Biochemist: The target is a DUF952 domain-containing protein from the Terrabacteria group: MKLTRTIFHITTRREWERALGQREYRAQSLEREGFIHCSTPSQILAVAEAFFSGHRGLVLLCIDPARLTSPLFYEGPEDYSYGYFPHVYGPVNLEAVSAVLPFDPGPDGRFHLPEGVPK

The starting nanobody, numbered sequentially along its chain, is: QVQLVESGGGLVQAGGSLRLSCAASGRTFDIYLMAWFRQAPGKEREFVAAVLRSGRTKYADSVKGRFTISRDNAKNTVFLQMNSLKPEDTAVYYCAAYVRRPGQLFYGGEAYWGQGTQVTVSS

This is the structural model for those sequences.
Amino acid sequence: MKLTRTIFHITTRREWERALGQREYRAQSLEREGFIHCSTPSQILAVAEAFFSGHRGLVLLCIDPARLTSPLFYEGPEDYSYGYFPHVYGPVNLEAVSAVLPFDPGPDGRFHLPEGVPK
Amino acid sequence: QVQLVESGGGLVQAGGSLRLSCAASGRTFDIYLMAWFRQAPGKEREFVAAVLRSGRTKYADSVKGRFTISRDNAKNTVFLQMNSLKPEDTAVYYCAAYVRRPGQLFYGGEAYWGQGTQVTVSS
């Protein structure tokens, strides 16, 4: 059995609440690109700074790859400067979401990993 | 910027085979991944197979062992060989191409889609 690390997805609290009603999480990228963008622990803060700076009302979905029902692949350009990123090719089943943590920028305007991130 | 044209769909009996093709044109130099998705009536579009420029391949569990994706980089064409077809493979099959985004921090980029080709498998 392979050990798999938690992967992360940044979304809004509103989008997460919608997923609870629908019994699965679907990001906008699933319709546009065919997969949901996720991040490893080493990637997540850089992603937050690059794409979510200035946003509020964010939550961090902590996803257990072993419990996903949609295909998961680690992908990226062949140059691999920042490593492969996890892509989930379908909706995220709620059973795979091990934690949902507030993820707004701190007073300094920067993102920090919240307490409670699963191992 | 990238145009995709699928071909090779049609009607086939269960147990038969089809080969789909998808030709990419336009600014194809930056395509790092090509993939097939399918959508059956009343269902959501689902992943079928993908191939990187390097030739590395990935498959959905439902098609593993029956379908083979391959790529001709010189012609910017991806193929899907579908063997041992089942009625549940009936769907519109869409080709997708993924163009690299600027910057080295993040992979991914814009996705371009074909118009789809119908595959119908009769029992």
């Amino acid at each position: 059995m392979k050990l798999t690390r938690t992967i992360f997805h940044i979304t809004t609290r509103r989008e997460w609440e919608r997923a609870l009603g629908q019994r699965e999480y679907r990001a906008q990228s699933l319709e546009r690109e065919g997969f949901i963008h996720c991040s490893t622990p080493s990637q997540i803060l850089a992603v937050a700074e690059a794409f979510f700076s200035g946003h509020r009302g964010l939550v961090l979905l902590c996803i257990d790859p072993a419990r996903l029902t949609s295909p998961l692949f680690y992908e990226g350009p062949e140059d691999y400067s920042y490593g492969y990123f996890p892509h989930v090719y379908g909706p995220v089943n709620l059973e795979a979401v091990s934690a949902v943590l507030p993820f707004d920028p701190g007073p300094d305007g920067r993102f920090h990993l919240p307490e409670g991130v699963p191992k | 910027q990238v145009q995709l044209v699928e071909s090779g769909g049609g009607l086939v009996q269960a147990g038969g085979s089809l080969r789909l093709s998808c030709a990419a044109s336009g600014r194809t130099f930056d395509i790092y991944l090509m993939a097939w998705f399918r959508q059956a009536p009343g269902k959501e579009r689902e992943f079928v197979a993908a191939v990187l420029r390097s030739g590395r391949t990935k498959y959905a569990d439902s098609v593993k062992g029956r379908f083979t994706i391959s790529r001709d980089n010189a012609k910017n064409t991806v193929f899907l060989q579908m063997n041992s077809l089942k009625p549940e493979d009936t769907a519109v099959y869409y080709c997708a191409a993924y163009v690299r985004r600027p910057g080295q921090l993040f992979y991914g980029g814009e996705a371009y889609w074909g118009q789809g080709t119908q595959v119908t498998v009769s029992s």

Structural biologist: Every structure and every verdict on binding here is computed rather than measured.

Biochemist: Binder Y32, in CDR1, rests against target G76 and P77. Does Y32F weaken or strengthen the grip?

Structural biologist: It weakens the predicted grip, so Y32 stays. The hydroxyl may matter, but there is no reliable pose to show why.

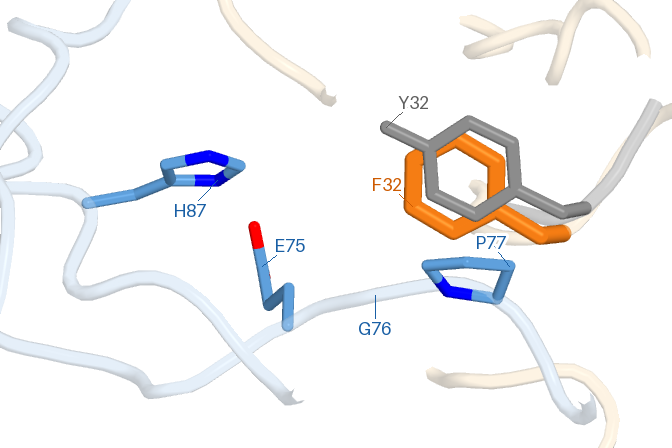
Y32F near target E75, G76, P77 and H87, with the old side chain gray, the new one orange and target residues blue. In every panel, a dashed line is a polar contact in that particular model; only those that persist from model to model count as bonds in the text.

Biochemist: Next is R56L/Y107S/G109L/A111N. In CDR3, Y107 contacts target E75, G76, P77 and F85 and hydrogen-bonds to H87, while A111 meets target E33 and G109 grazes it. In CDR2, R56 brushes target Y84. True or false: this binds about as well as the start?

Structural biologist: False; predicted binding is far worse, with no dependable pose. Losing the tyrosine's broad contact is a plausible cause, though no change is isolated.

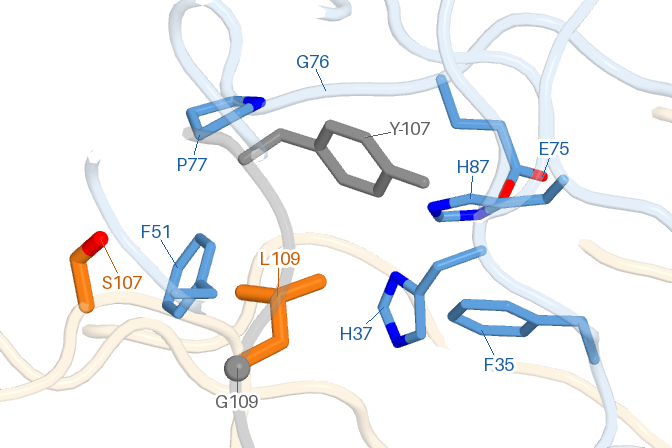
Y107S and G109L laid onto the earlier pose, near target F35, H37, F51, E75, P77 and H87.

Biochemist: Binder Y98, in CDR3, lies against target E33 and F35 and hydrogen-bonds to E33's backbone. Binder L33 skims target E75 and Y89, binder G109 skims E33, and binder R53 has no steady partner. After L33I/R53L/Y98D/G109Y, is binding more or less avid?

Structural biologist: Far less avid, the prediction says, and the pose is uncertain. Aspartate might repel target E33, but any of these changes could contribute.

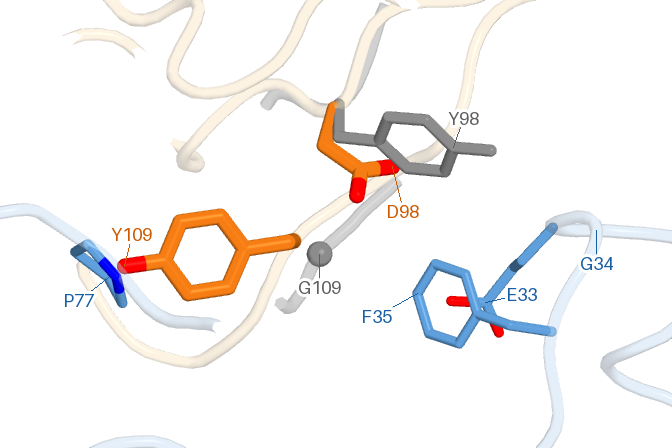
G109Y and Y98D laid onto the earlier pose, near target E33, G34, F35 and P77.

Biochemist: Binder A111 sits against target E33. Any binding penalty from A111R alone?

Structural biologist: Yes, a large predicted penalty, and no trustworthy pose. Despite the nearby negative charge, arginine may be too bulky for this spot.

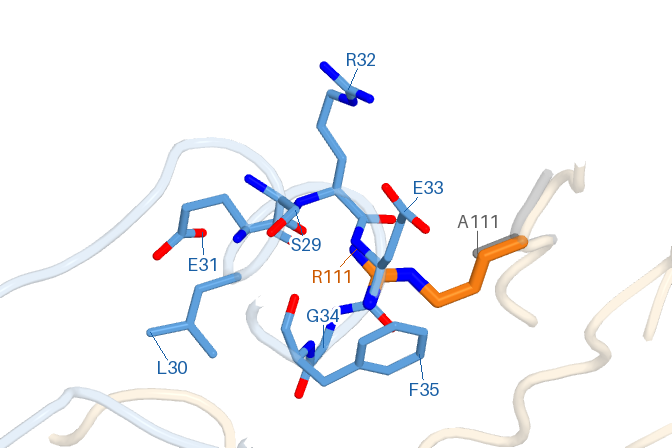
A111R laid onto the earlier pose, beside target S29 through F35.

Biochemist: Binder L33, in CDR1, only brushes target E75 and Y89. If L33I were made alone, would it lose grip?

Structural biologist: Yes, its modelled grip would loosen greatly, so the start remains the best design so far. No clear pose emerges, and such light contacts don't explain the loss. Isoleucine branches closer to the backbone, which might disturb the loop.

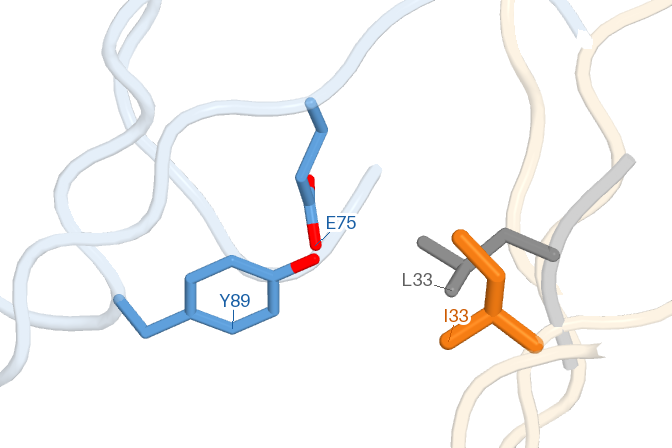
L33I with target E75 and Y89.

Biochemist: In CDR3, R100 touches target P77 and forms a salt bridge with D79. Does R100Y weaken or strengthen the grip?

Structural biologist: It strengthens the predicted grip and is carried forward. Y100 gives up the salt bridge but lies against target P77 and Y80, whose rings probably suit an aromatic partner. Nearby, binder L105 gains target V47 and F51, while binder F106 leaves A46 and V47 and reaches E75.

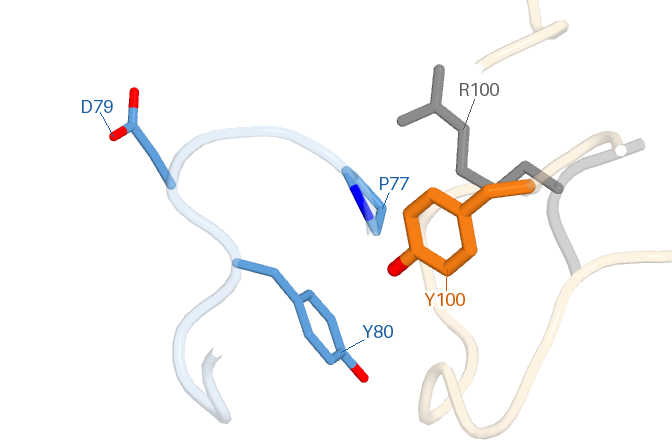
R100Y with target P77, D79 and Y80.

Biochemist: Binder A50, in CDR2, has no lasting target contact. True or false: A50L binds about as well as the best design so far?

Structural biologist: False; it is predicted to bind far worse and cannot be placed reliably. There may simply be too little room for leucine.

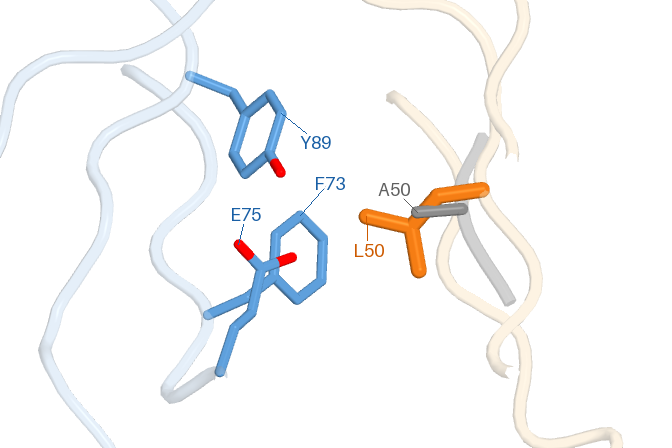
A50L with target F73, E75 and Y89.

Biochemist: In CDR3, F106 now contacts target E75, G76, P77, Y80, F85 and H87, and its backbone hydrogen-bonds to Y80. After F106P, is binding more or less avid?

Structural biologist: More avid in the prediction, so P106 is kept. It covers a smaller patch, target P77, Y80 and F85, and binder Y107 loses its hydrogen bond to target H37 and its contact with F85. However, binder Y32 gains target P77, and binder L52 gains F73 and E75. Proline may hold the loop in a shape that suits the site.

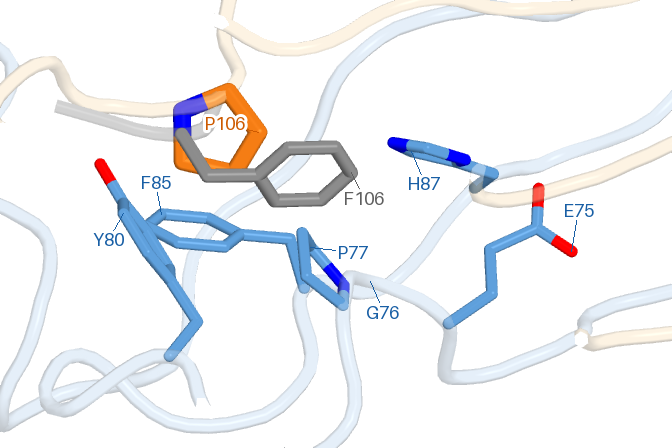
F106P with target E75, G76, P77, Y80, F85 and H87.

Biochemist: That L52, in CDR2, leans on target F73, E75 and Y84. Would L52S lose grip?

Structural biologist: No, its predicted grip tightens, and the change is kept. S52 hydrogen-bonds to target E78, binder R56 trades a hydrogen bond to target Y74's backbone for one to Y84, and binder F47 regains target F73. A small polar residue may fit better beside these glutamates.

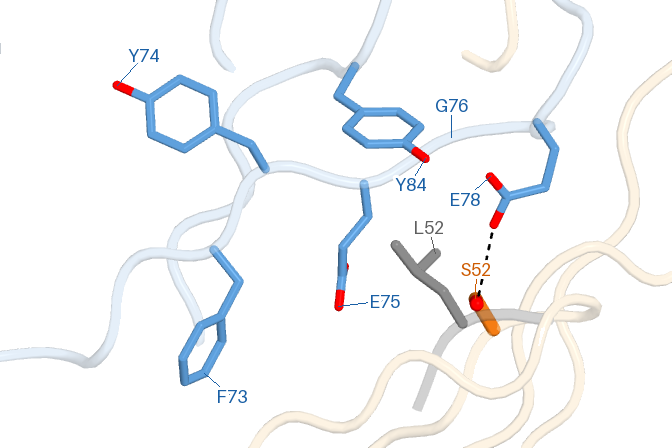
L52S with target F73, Y74, E75, E78 and Y84.

Biochemist: Binder Y98 still contacts target E33 and F35, with a hydrogen bond to E33's backbone. Any binding penalty from Y98R?

Structural biologist: Yes, a large computed penalty, so Y98 stays. R98 forms a salt bridge with target E33 and keeps F35, but the backbone bond goes, as does binder S52's bond to target E78. In this setting the charge pair apparently fails to compensate.

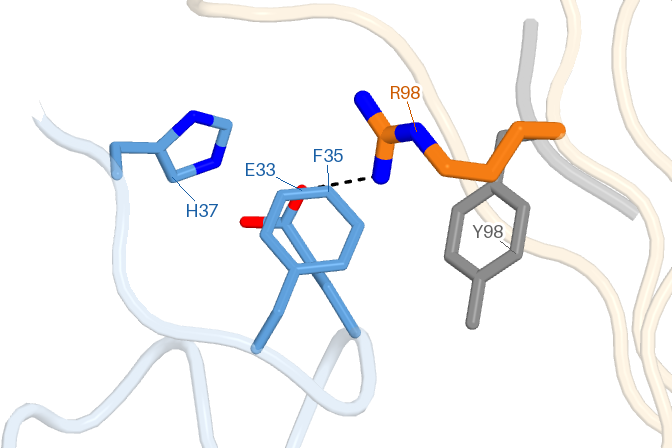
Y98R with target E33, F35 and H37.

Biochemist: Binder A50 now grazes target E75, and binder R53 grazes E78. Binder R56 has a salt bridge to E78 and both touches and hydrogen-bonds to target Y84. Binder Y107 sits against target H37, V47, F51 and F52. Does A50V/R53Y/R56Q/Y107L weaken or strengthen the grip?

Structural biologist: Neither; the predicted grip is essentially unchanged, and the set is dropped. L107 retains target H37, V47 and F51, V50 makes only glancing contacts, and Y53 and Q56 make no steady ones. Binder S52 also loses target E78. Those polar links may be dispensable, or the changes may offset one another.

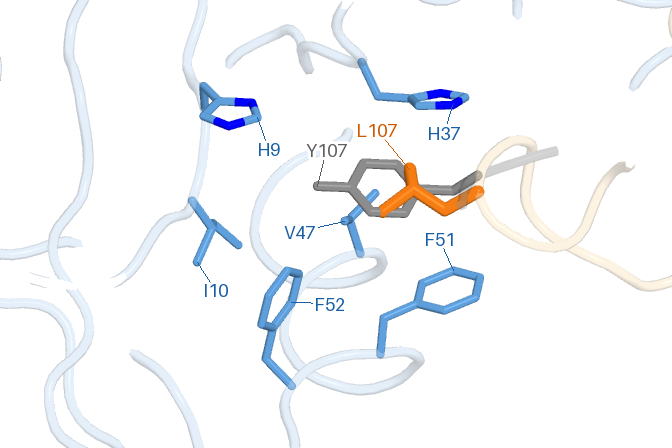
Y107L with target H37, V47, F51 and F52.

Biochemist: Binder A111 still meets target E33. True or false: A111T and the best design so far bind about equally?

Structural biologist: True, as modelled, so it is not adopted. T111 keeps the E33 contact. Binder Y107 gains a hydrogen bond to target H37's backbone, while binder L105 and P106 lose target Y80, and P106 also loses P77. Threonine seems small enough to fit.

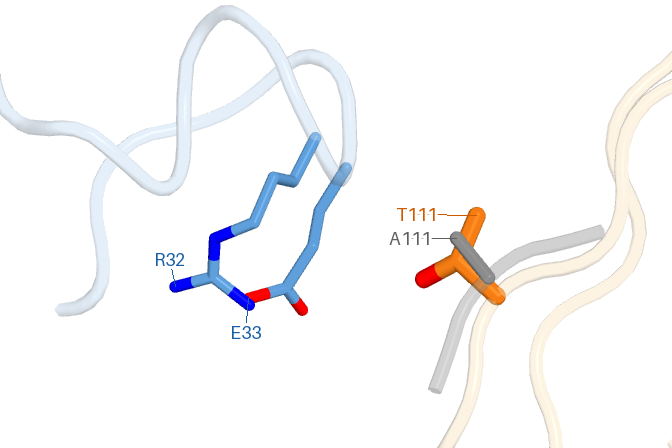
A111T with target R32 and E33.

Biochemist: In CDR2, K58 touches target F73. Binder Y98 holds target E33 and F35, binder Y107 meets H37, V47, F51 and F52, and binder A111 meets E33. After K58N/Y98R/Y107P/A111T, is binding more or less avid?

Structural biologist: More avid by prediction, and all four changes are carried forward. N58 keeps target F73, R98 forms a salt bridge with E33 and touches F35, and P107 rests on F51 and F85. T111 now hydrogen-bonds to E33's backbone, and binder L105 swaps target Y80 for A46. Alone, Y98R is far worse and A111T neutral, so context matters. Perhaps a second proline reshapes CDR3 to suit them, but no single change can take the credit.

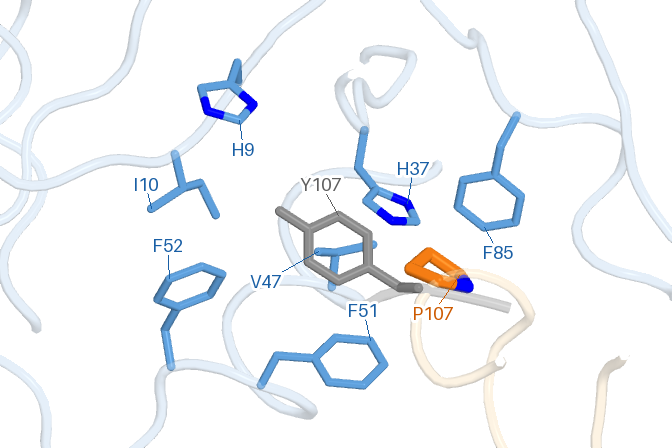
Y107P with target H37, V47, F51, F52 and F85.

Biochemist: Binder T111 now both touches target E33 and bonds to its backbone. Any binding penalty from T111L?

Structural biologist: Yes, a penalty is predicted, so T111 stays. Leucine still touches E33, but the hydrogen bond disappears, and the binder's framework W113 loses target G34. Both the missing hydroxyl and the extra bulk may count.

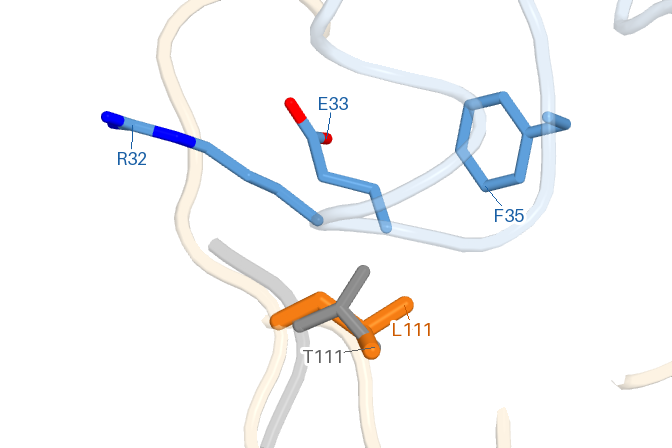
T111L with target R32, E33 and F35.

Biochemist: Binder R53, in CDR2, makes only faint contact with target E78. If R53D were made, would it lose grip?

Structural biologist: No, its expected grip stays about the same, and R53 is retained. D53 brings a like charge near E78, while binder L105 regains target Y80. Position 53 is probably too peripheral for the repulsion to matter much.

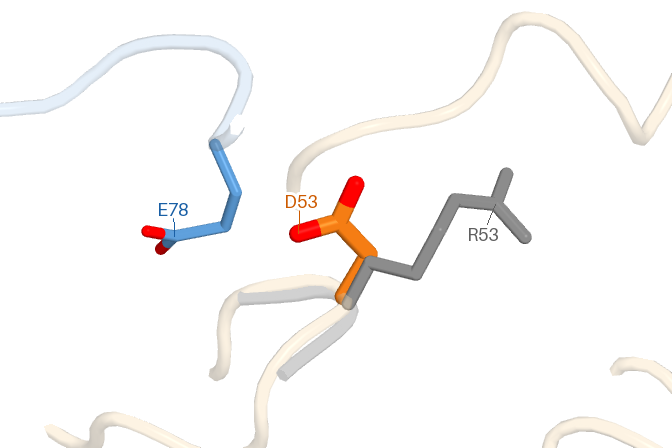
R53D with target E78.

Biochemist: Binder L33 now rests on target E75, and binder G108, in CDR3, brushes F51. Binder R98 pairs with target E33 and touches F35, while binder T111 bonds to E33's backbone. Does L33I/R98Q/G108P/T111I weaken or strengthen the grip?

Structural biologist: It greatly weakens the predicted grip. I111 still touches target E33, but the salt bridge and hydrogen bond are gone. I33 and Q98 only skim the target, P108 has no steady partner, and binder L105, P106 and W113 lose some packing. The looser hold on E33 is a likely cause, though L33I is also damaging alone in the starting design.

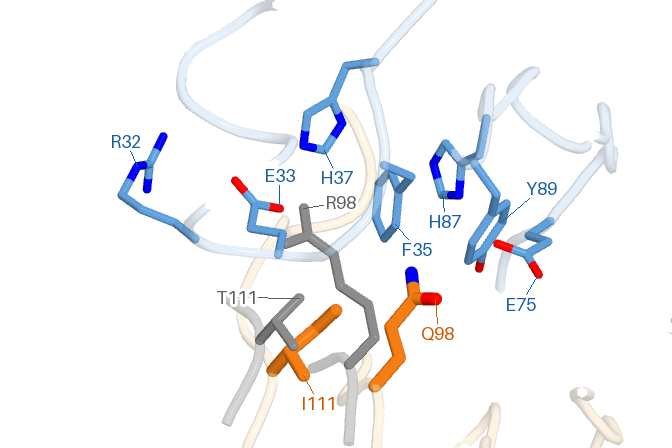
R98Q and T111I with target R32, E33, F35, E75 and H87.

Biochemist: Which design is best overall?

Structural biologist: The one carrying L52S/K58N/Y98R/R100Y/F106P/Y107P/A111T. Its interface is confidently modelled, and it is predicted to bind far better than the start: QVQLVESGGGLVQAGGSLRLSCAASGRTFDIYLMAWFRQAPGKEREFVAAVSRSGRTNYADSVKGRFTISRDNAKNTVFLQMNSLKPEDTAVYYCAARVYRPGQLPPGGETYWGQGTQVTVSS

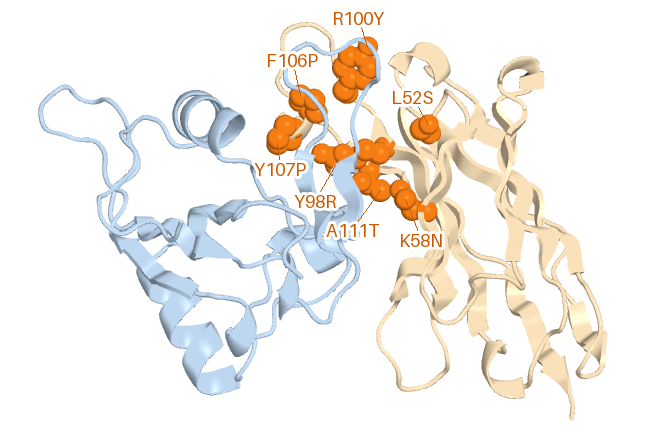
The final complex, with the target pale blue, the binder pale orange and side chains that differ from the start as orange spheres.

Biochemist: What does this target want from a binder?

Structural biologist: The predictions favor a largely nonpolar CDR3 surface against target A46, V47, F51, P77, Y82 and F85, supplied by tyrosine at 100, leucine at 105 and prolines at 106 and 107. At target E33, they favor a small residue at binder 111, with T111's hydrogen bond and R98's salt bridge favored only as part of the set including N58 and P107.

They also favor keeping Y32 and L33 in CDR1, and a small polar residue at 52, although in the final model it is binder S54 that bonds to target E78. The framework carries contacts too: F37 and F47 together cover target G34, F73 and Y89, E44 pairs with target R26, and R45 and W113 bond to the target backbone at E31 and R32.

The predictions argue against phenylalanine at binder 32, isoleucine at 33, leucine at 50, arginine or leucine at 111, and arginine at 98 introduced on its own.